Mutating a minibinder against a pyridoxamine 5'-phosphate oxidase family protein

The target was a pyridoxamine 5'-phosphate oxidase family protein from a Chloroflexota bacterium.

Target sequence: MIVLTDEMRRAIADALDDGCPVISSSVDGEGQPSMSFYGSTQVHSDDQLAIWVRNPAGDILRRIAANPRIAFLYRNPAQRQMWQFHGRARVVDDAETRTAIYDGSHKAERDRDPERLGVAVVVDLDRVLERGAVLMER

Starting binder sequence: GFEEFMERLRGASFDEKERLMLRFIRENDPDKVEALMFGLEMDQIDFSGKTAAALFEAMERKAAAQ

This is the structural model for those sequences.
């Protein structure tokens, strides 16, 4: 059972301001991993993360269409926090979910996409690791 | 300067991005490496696992010096 903790929720919400932006890692159709920072990373529910992808032609969207498996890494060495979030990404198109994810994104992310041209992605979590050990799993 | 470096990154292949980023991280202090990290986030530039490791090492040194 996965239930994201209050500590995790606060850490993710503050990540960009704390200088600890969350890294995503996704793979293409040939299994080649690539990494990017996503300042919009947010908790969407007890067992889901979400991101707002500002570039609708972004390579991450092509990657998750080919392989939905995705990982997120959060590290804050000053607080001795290190989590990985493993799950399956999906694009969500309904207006209510898009609005919730856009509004839940850091202000800097919203300021960079004031016309809401981006894409909402929900990640259904399968596993959470703490410093390399499984803390929670589906 | 820094903006010219970011323009070079945006135009470079994935392999050349890696070479440029690793050199930048090696040659600059942690405050400048932090600026690179935020530039990568701002422009949503992809990077390799080697670059991620180098960024983390630099940010850990910065945190330890604080």
């Amino acid at each position: 059972m996965i239930v994201l903790t209050d500590e995790m929720r606060r850490a993710i919400a503050d990540a960009l301001d704390d200088g600890c932006p969350v890294i995503s890692s996704s793979v293409d159709g040939e299994g080649q991993p690539s990494m990017s920072f996503y300042g919009s990373t947010q908790v969407h529910s007890d067992d889901q993360l979400a991101i707002w992808v500002r570039n609708p032609a972004g390579d991450i969207l092509r990657r998750i269409a080919a392989n939905p498996r995705i990982a997120f890494l959060y590290r804050n060495p000053a607080q001795r926090q290190m989590w990985q979030f493993h799950g399956r990404a999906r694009v969500v198109d309904d207006a209510e979910t898009r609005t919730a994810i856009y509004d839940g994104s850091h202000k800097a992310e919203r300021d960079r996409d004031p016309e809401r041209l981006g894409v909402a992605v929900v990640v259904d979590l399968d596993r959470v690791l703490e410093r390399g050990a499984v803390l929670m799993e589906r | 300067g820094f903006e010219e470096f970011m323009e070079r990154l945006r135009g470079a292949s994935f392999d050349e991005k890696e070479r440029l980023m690793l050199r930048f991280i090696r040659e600059n202090d942690p405050d400048k490496v932090e600026a690179l990290m935020f530039g990568l986030e701002m422009d949503q530039i992809d990077f390799s696992g080697k670059t991620a490791a180098a960024l983390f090492e630099a940010m850990e040194r910065k945190a330890a010096a604080q």

Every structure and every effect on binding described here was predicted by computer, not measured.

The first design made the mutation Glu60Asp in the binder's fourth helix, and it outperformed the starting binder in silico. Glu60 had formed a salt bridge with the target's Arg75 and rested against its Pro77. Aspartate, one methylene shorter, kept the bridge but not the proline contact, and binder Asp46 lost a hydrogen bond to target Ser36. The contacts alone did not explain the gain, though a shorter side chain may hold its charge in place more easily. This design became the baseline, the best so far and the parent of the next.

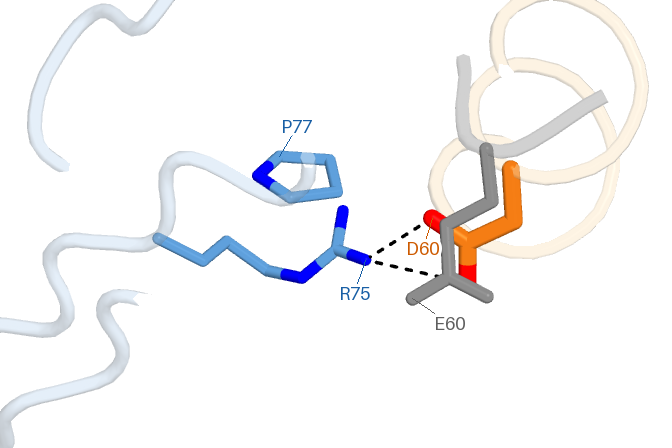
Glu60Asp near target Arg75 and Pro77, with the old side chain in gray, the new one in orange and target residues in blue. Here and below, any dashes link polar atoms that lie close in one sampled model; the text follows the consensus of the predictions, so the two can differ.

Leu55Trp/Phe56Gln, also in the fourth helix, was predicted to be harmful and was dropped. Tryptophan lay against target Phe37, as leucine had. Binder Phe56, however, had nestled against the target's Ile23, Leu73 and Arg75, which glutamine only grazed. Elsewhere, binder Asp46 regained its bond to target Ser36, and binder Phe38 parted from target Gly19. Taking an aromatic ring off a largely nonpolar patch was the likelier cause, but neither mutation was tried alone.

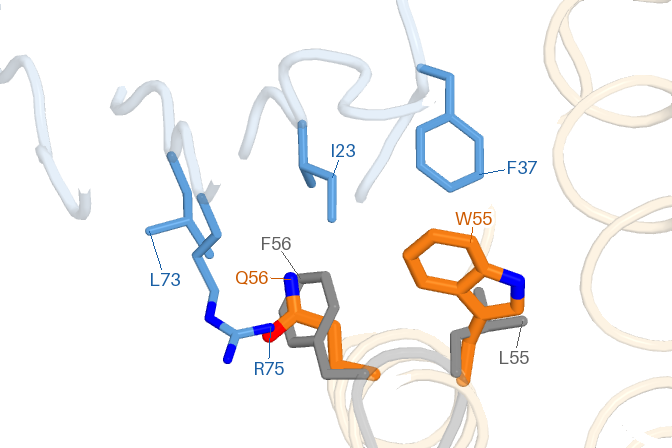
Leu55Trp/Phe56Gln with target Ile23, Phe37, Leu73 and Arg75.

In the third helix, Glu41Leu was expected to enhance affinity. The baseline's glutamate had touched target Leu16 and Phe37, hydrogen bonded to the backbone of Gly39 and paired with Arg112, but it also sat near the target's negatively charged Glu109. Leucine gave up those polar side-chain interactions, added target Pro21 to its nonpolar neighbours and kept the bond from its own backbone to target Arg54. A hydrophobic fit without charge repulsion seemed to be worth more here than a salt bridge. Leu41 joined Asp60 in the baseline.

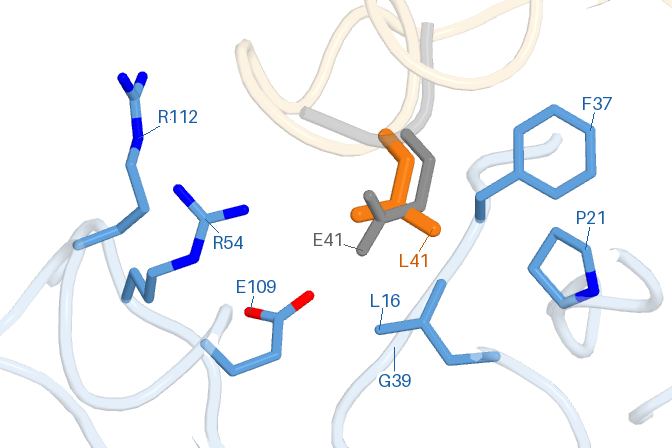
Glu41Leu among target Leu16, Pro21, Phe37, Gly39, Arg54, Glu109 and Arg112.

The neighbouring mutation Leu40Met was predicted to be harmless but no improvement. Both side chains leaned on target Phe37, which apparently accepted a branched or a straight hydrophobic partner. Binder Leu41 picked up a contact with target Gly39, while binder Asp46 lost its hydrogen bond to target Ser34. The baseline kept Leu40.

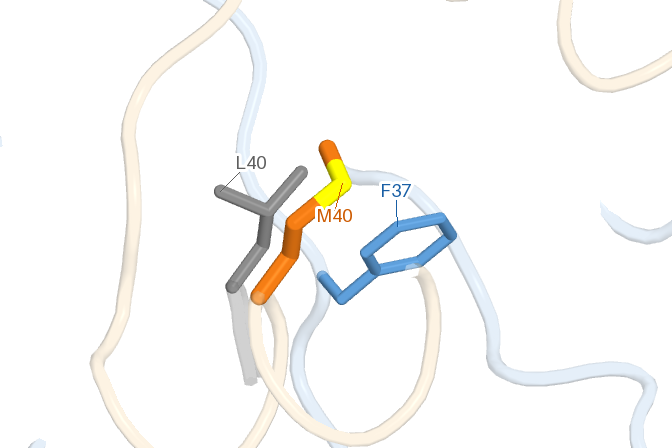
Leu40Met beside target Phe37.

A design with Met37Glu, in the same helix, underperformed the baseline by a wide margin in silico. Methionine had covered the target's Pro21 and Phe37, whereas glutamate found no lasting partner, and the binder shifted on the target. Binder Leu40 and Leu41 came away from target Phe37, Leu41 also left Pro21, and binder Leu36 now met target Leu16, His106 and Ala108. Burying a carboxylate against nonpolar rings is costly, which probably drove the rearrangement. Met37 stayed.

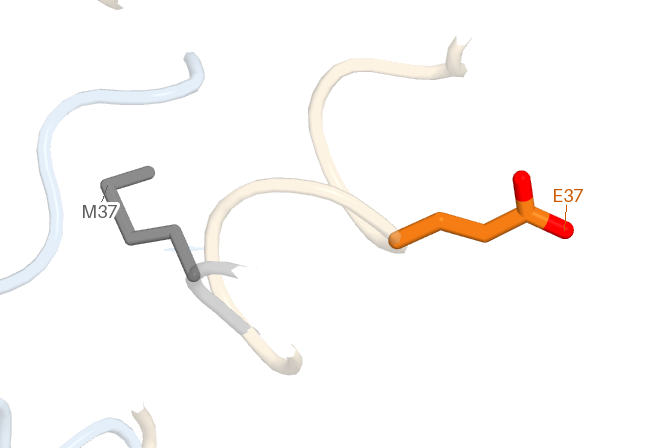
Met37Glu, with the old binder laid onto the new pose and no target residue close enough to be drawn.

Asp60Gln was expected to reduce affinity and was not kept. Glutamine still reached target Arg75, but through a neutral hydrogen bond in place of the salt bridge. Taken with the first design, this suggested that the arginine was best served by a negative charge, and by the shorter of the two acids.

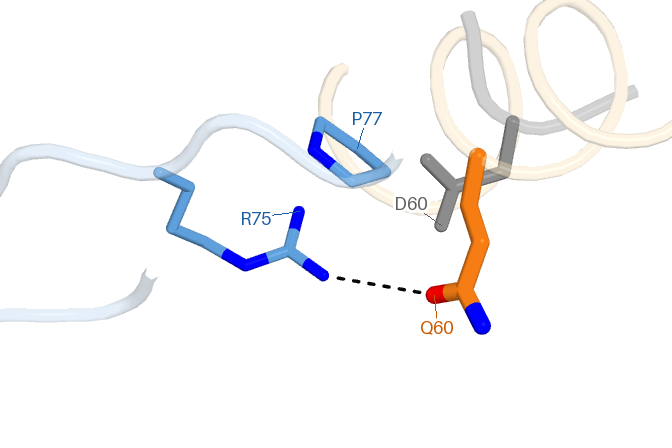
Asp60Gln with target Arg75 and Pro77.

With Leu41Val, predicted binding was essentially unchanged. Valine preserved the contacts with target Leu16, Pro21 and Phe37 and the backbone bond to Arg54, and binder Met42 gained a contact with target Ala108. Nonpolar character appeared to matter more at position 41 than exact size. Leucine remained in the baseline.

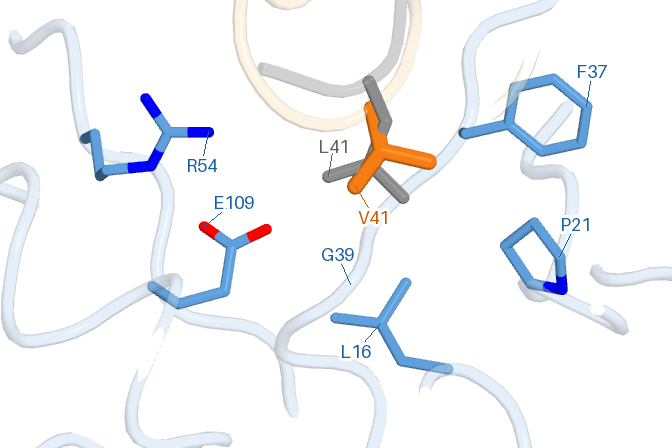
Leu41Val among target Leu16, Pro21, Phe37, Gly39, Arg54 and Glu109.

Asp43Glu, at the end of the third helix, performed on a par with the baseline in silico and was set aside. Aspartate had made a salt bridge with target Arg112, while the longer glutamate had no persistent contact. That bridge presumably contributed little, as is common when water competes for both charges.

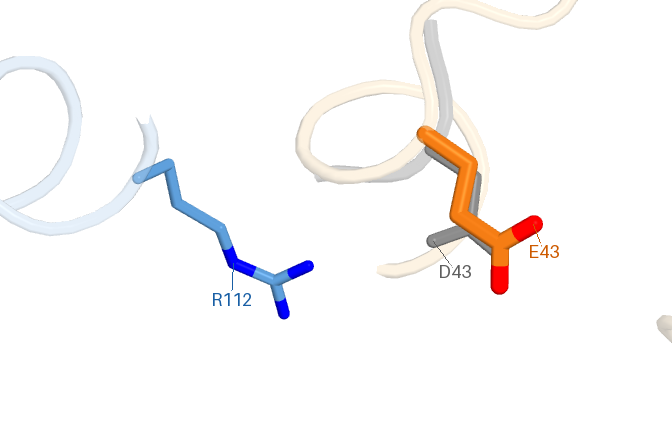
Asp43Glu near target Arg112.

In the loop between the binder's third and fourth helices, Gln44Val was predicted to be harmful. Glutamine had lain along target Tyr38 and Arg54, hydrogen bonding to Tyr38 and to the backbone of target Phe37. Valine retained only the nonpolar contact with Tyr38. It is short and has no polar group, so lost reach and lost hydrogen bonding were both plausible causes. Gln44 was retained.

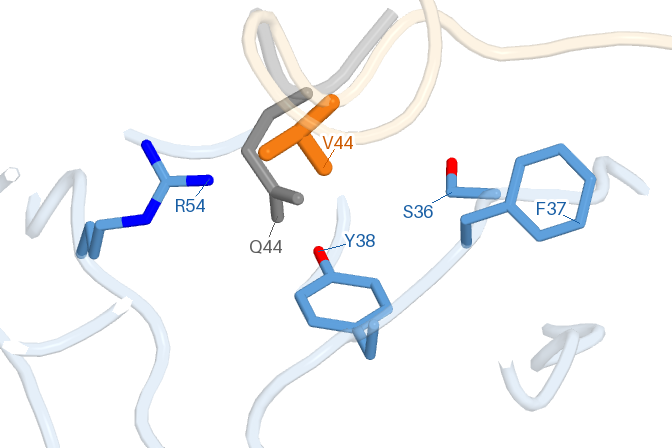
Gln44Val with target Ser36, Phe37, Tyr38 and Arg54.

The pair Met42Lys/Gly49Pro was predicted to be helpful. Lysine, like methionine, rested on target Arg112 and bonded through its backbone to target Arg54, although a backbone bond to Arg112 disappeared. At the start of the fourth helix, glycine had only brushed target Met35; proline sat against both Pro33 and Met35, and binder Ala52 reached Met35 too. Proline suits the first turn of a helix and may have stiffened it while adding nonpolar surface, but the credit could not be divided between the mutations. Both entered the baseline.

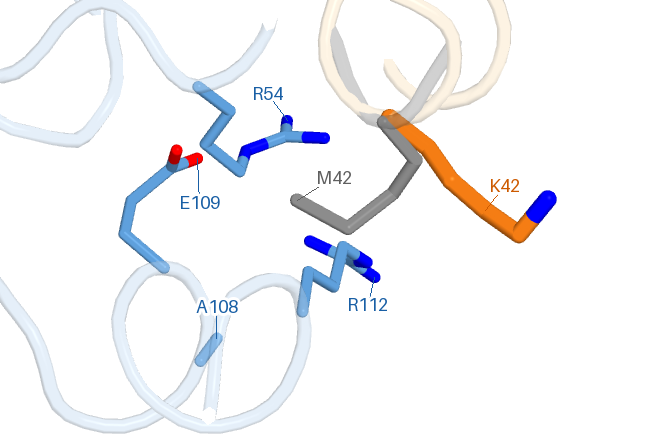
Met42Lys with target Arg54, Ala108, Glu109 and Arg112.

Glu57Asp left the expected affinity about where it was and was not adopted. Neither acid at this fourth-helix position engaged the target consistently, so the shortening that had mattered at position 60 had no interaction to adjust here.

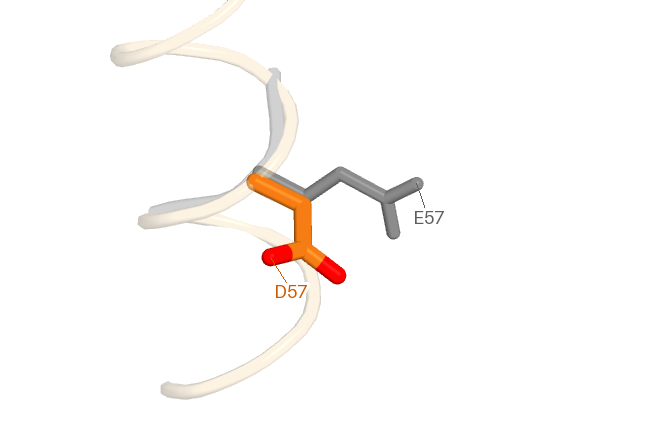
Glu57Asp, with no target residue near enough to be drawn.

The design carrying Gln44Trp/Pro49Phe was predicted to be severely harmful and was discarded. In the baseline, Gln44 lay against target Tyr38 and Arg54, and Pro49 against target Pro33 and Met35. With both replaced, the binder could not be placed reliably on the target, leaving no new contacts to interpret. The large aromatic groups may have crowded the interface, but this design could not show which was responsible.

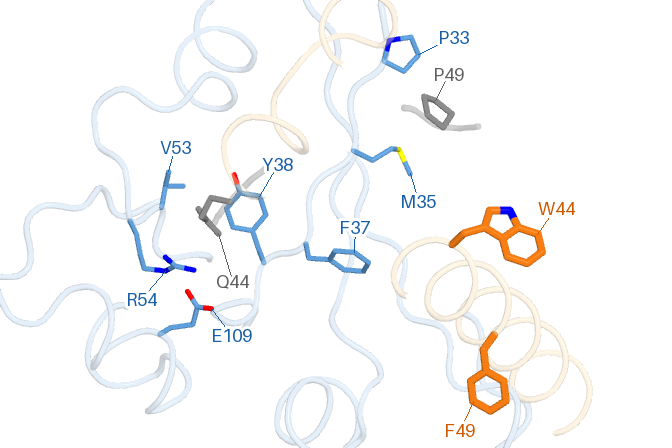
Gln44Trp/Pro49Phe laid onto the earlier design's pose, with target Pro33, Met35, Phe37, Tyr38, Val53, Arg54 and Glu109.

Thr51Val, in the fourth helix, came out level with the baseline in silico. Exchanging a hydroxyl for a methyl group changes polarity while preserving shape, and neither residue held a stable contact with the target. Threonine stayed.

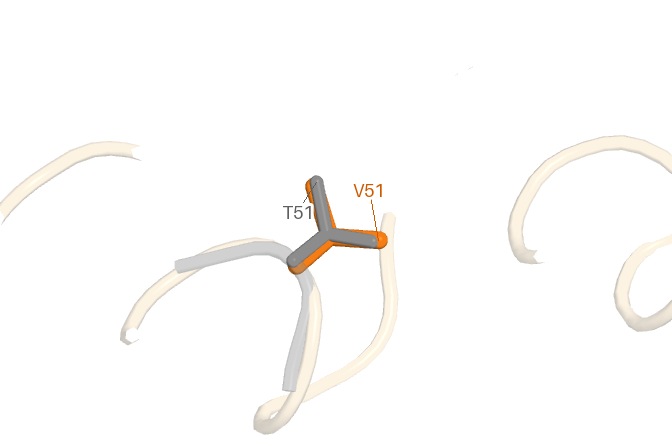
Thr51Val, with no target residue within drawing distance.

The loop mutation Ser48Trp was expected to reduce affinity. Serine had made glancing contact with target Met35, and tryptophan, for all its size, merely skimmed the target's Gln32, Pro33 and Met35. These contacts did not account for the loss, although a bulky ring with no pocket to fill might have disturbed the loop. Ser48 was kept.

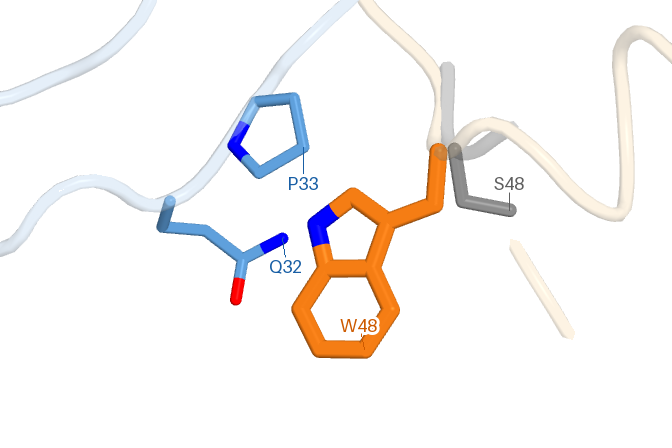
Ser48Trp beside target Gln32 and Pro33.

In the binder's second helix, Phe14Leu was predicted to be harmless, without a gain to carry forward. Phenylalanine had been in faint contact with target Gln32, Pro33 and Ser34, and leucine was similarly loose against Gln32 and Ser34. At this fringe of the interface, the ring seemed dispensable.

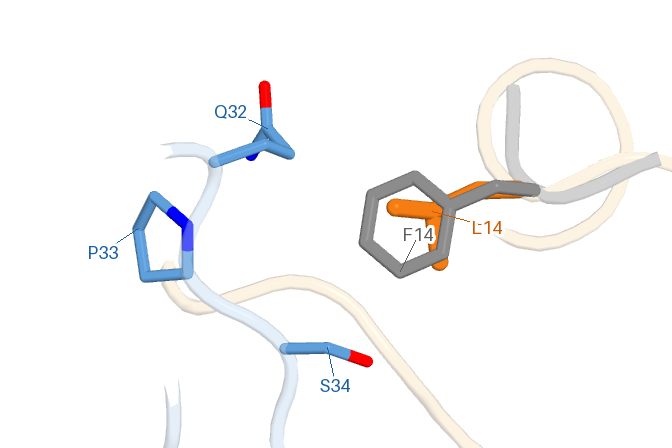
Phe14Leu near target Gln32, Pro33 and Ser34.

Pro49Trp made no appreciable difference to predicted binding, and proline remained. The proline's close fit against target Pro33 and Met35 gave way to a light touch on Met35 alone. This cautioned against attributing the earlier Met42Lys/Gly49Pro gain to that fit. It also showed that position 49 could tolerate a large aromatic residue, which hinted that Gln44Trp had been the more damaging half of Gln44Trp/Pro49Phe.

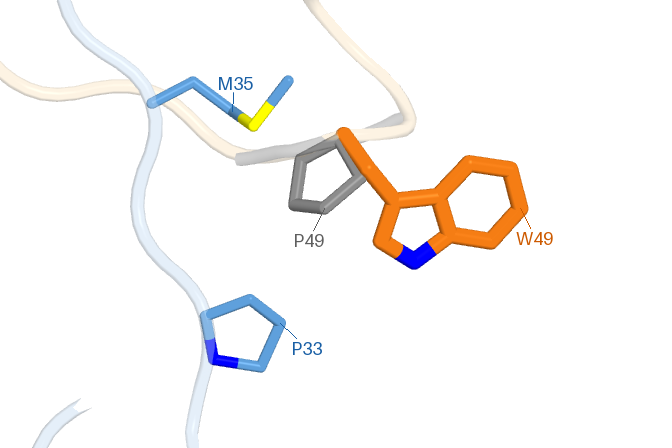
Pro49Trp with target Pro33 and Met35.

The charge reversal Lys42Asp was predicted to be neutral. Aspartate kept the backbone bond to target Arg54 and the contact with target Arg112, and it added a salt bridge to the latter. As at position 43, pairing with Arg112 seemed to be worth little. Methionine, lysine and aspartate all shared the bond to Arg54, which needs no particular side chain. The baseline kept Lys42.

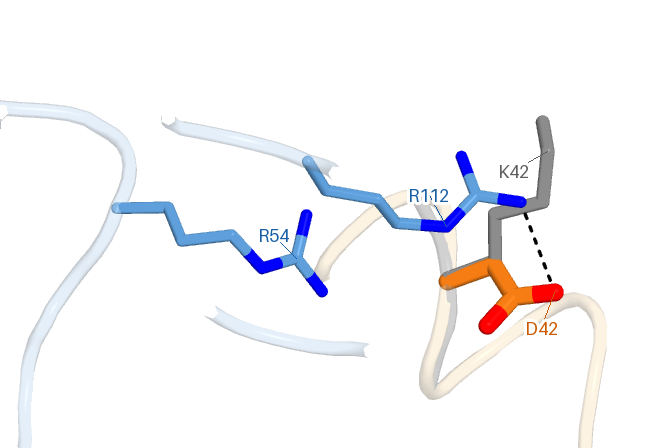
Lys42Asp with target Arg54 and Arg112.

Phe38Gly, in the binder's third helix, roughly matched the baseline in silico and was not taken up. The ring had lain across target Leu16, Gly19 and Pro21. Glycine maintained none of this, and binder Met37 also lost touch with Pro21. The contacts did not explain why so large a deletion was tolerated, a reminder that a residue can touch the target without being needed.

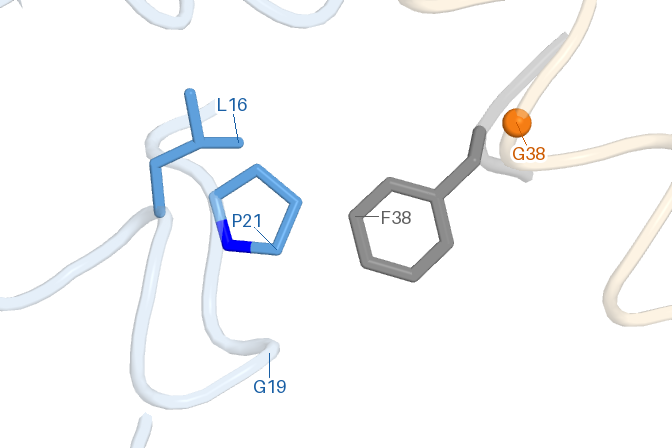
Phe38Gly with target Leu16, Gly19 and Pro21.

The loop pair Gln44Tyr/Asp46Met underperformed in silico and was rejected. Tyrosine kept glutamine's contacts with target Tyr38 and Arg54, reached Asn55 and hydrogen bonded to the Arg54 backbone. Methionine lay against target Asp59, removing a close approach of like charges but sacrificing the hydrogen bond to target Ser34. Further away, binder Leu41, Pro49 and Ala52 lost their contacts with target Leu16, Pro33 and Met35, respectively. Local gains may have come at the expense of the wider fit, though neither mutation could be blamed alone.

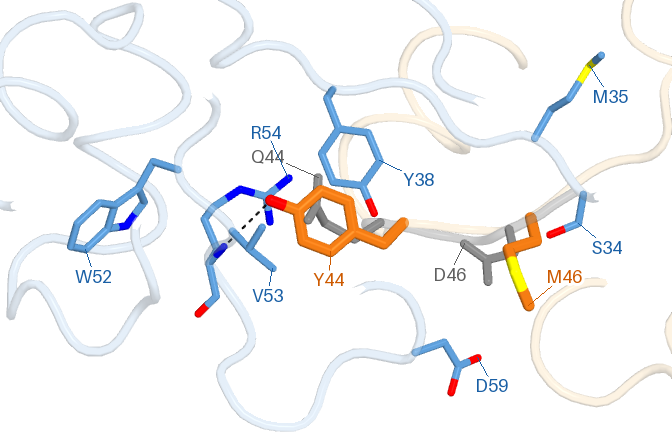
Gln44Tyr/Asp46Met among target Ser34, Met35, Tyr38, Trp52, Val53, Arg54 and Asp59.

The best design overall was Glu41Leu/Met42Lys/Gly49Pro/Glu60Asp. It far outperformed the starting binder in silico, and its interface was predicted with confidence.

Final binder sequence: GFEEFMERLRGASFDEKERLMLRFIRENDPDKVEALMFGLLKDQIDFSPKTAAALFEAMDRKAAAQ

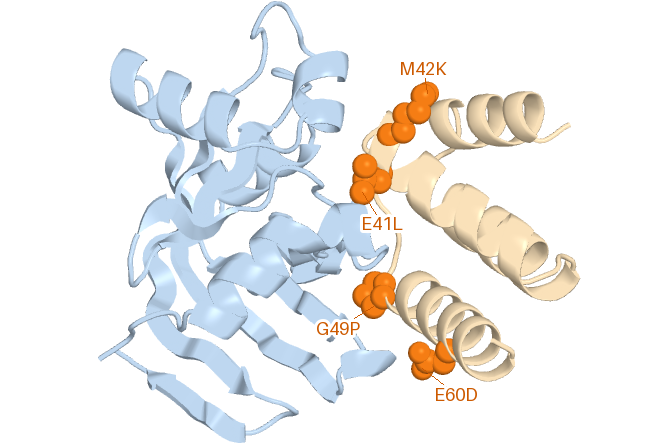
The whole final complex, with the target in pale blue, the binder in pale orange and the side chains that differ from the start as orange spheres.

The predictions favored a binder that met the target's Leu16, Pro21 and Phe37 with nonpolar side chains: methionine at binder position 37 and leucine or valine at 41, with Leu55 alongside. At target Arg75 they favored a short acid, binder Asp60, and probably the Phe56 ring, which also covered target Ile23 and Leu73. In the binder's loop they favored glutamine at 44, against target Tyr38 and Arg54, and serine over tryptophan at 48. Binder Phe47 lay along target Met35, Ser36 and Phe37 and paired backbone to backbone with Met35, but it was never varied. Lys42 and Pro49 were predicted to help as a pair, although each could be replaced without evident cost.

The substitutions tried at binder positions 14, 38, 40, 43, 51 and 57 made little predicted difference, and salt bridges to target Arg112 brought no clear reward. What the predictions disfavored was an acid at 37 or 41, a neutral amide at 60, valine at 44, the Leu55Trp/Phe56Gln pair, and every design that put a bulkier residue into the loop from 44 to 48.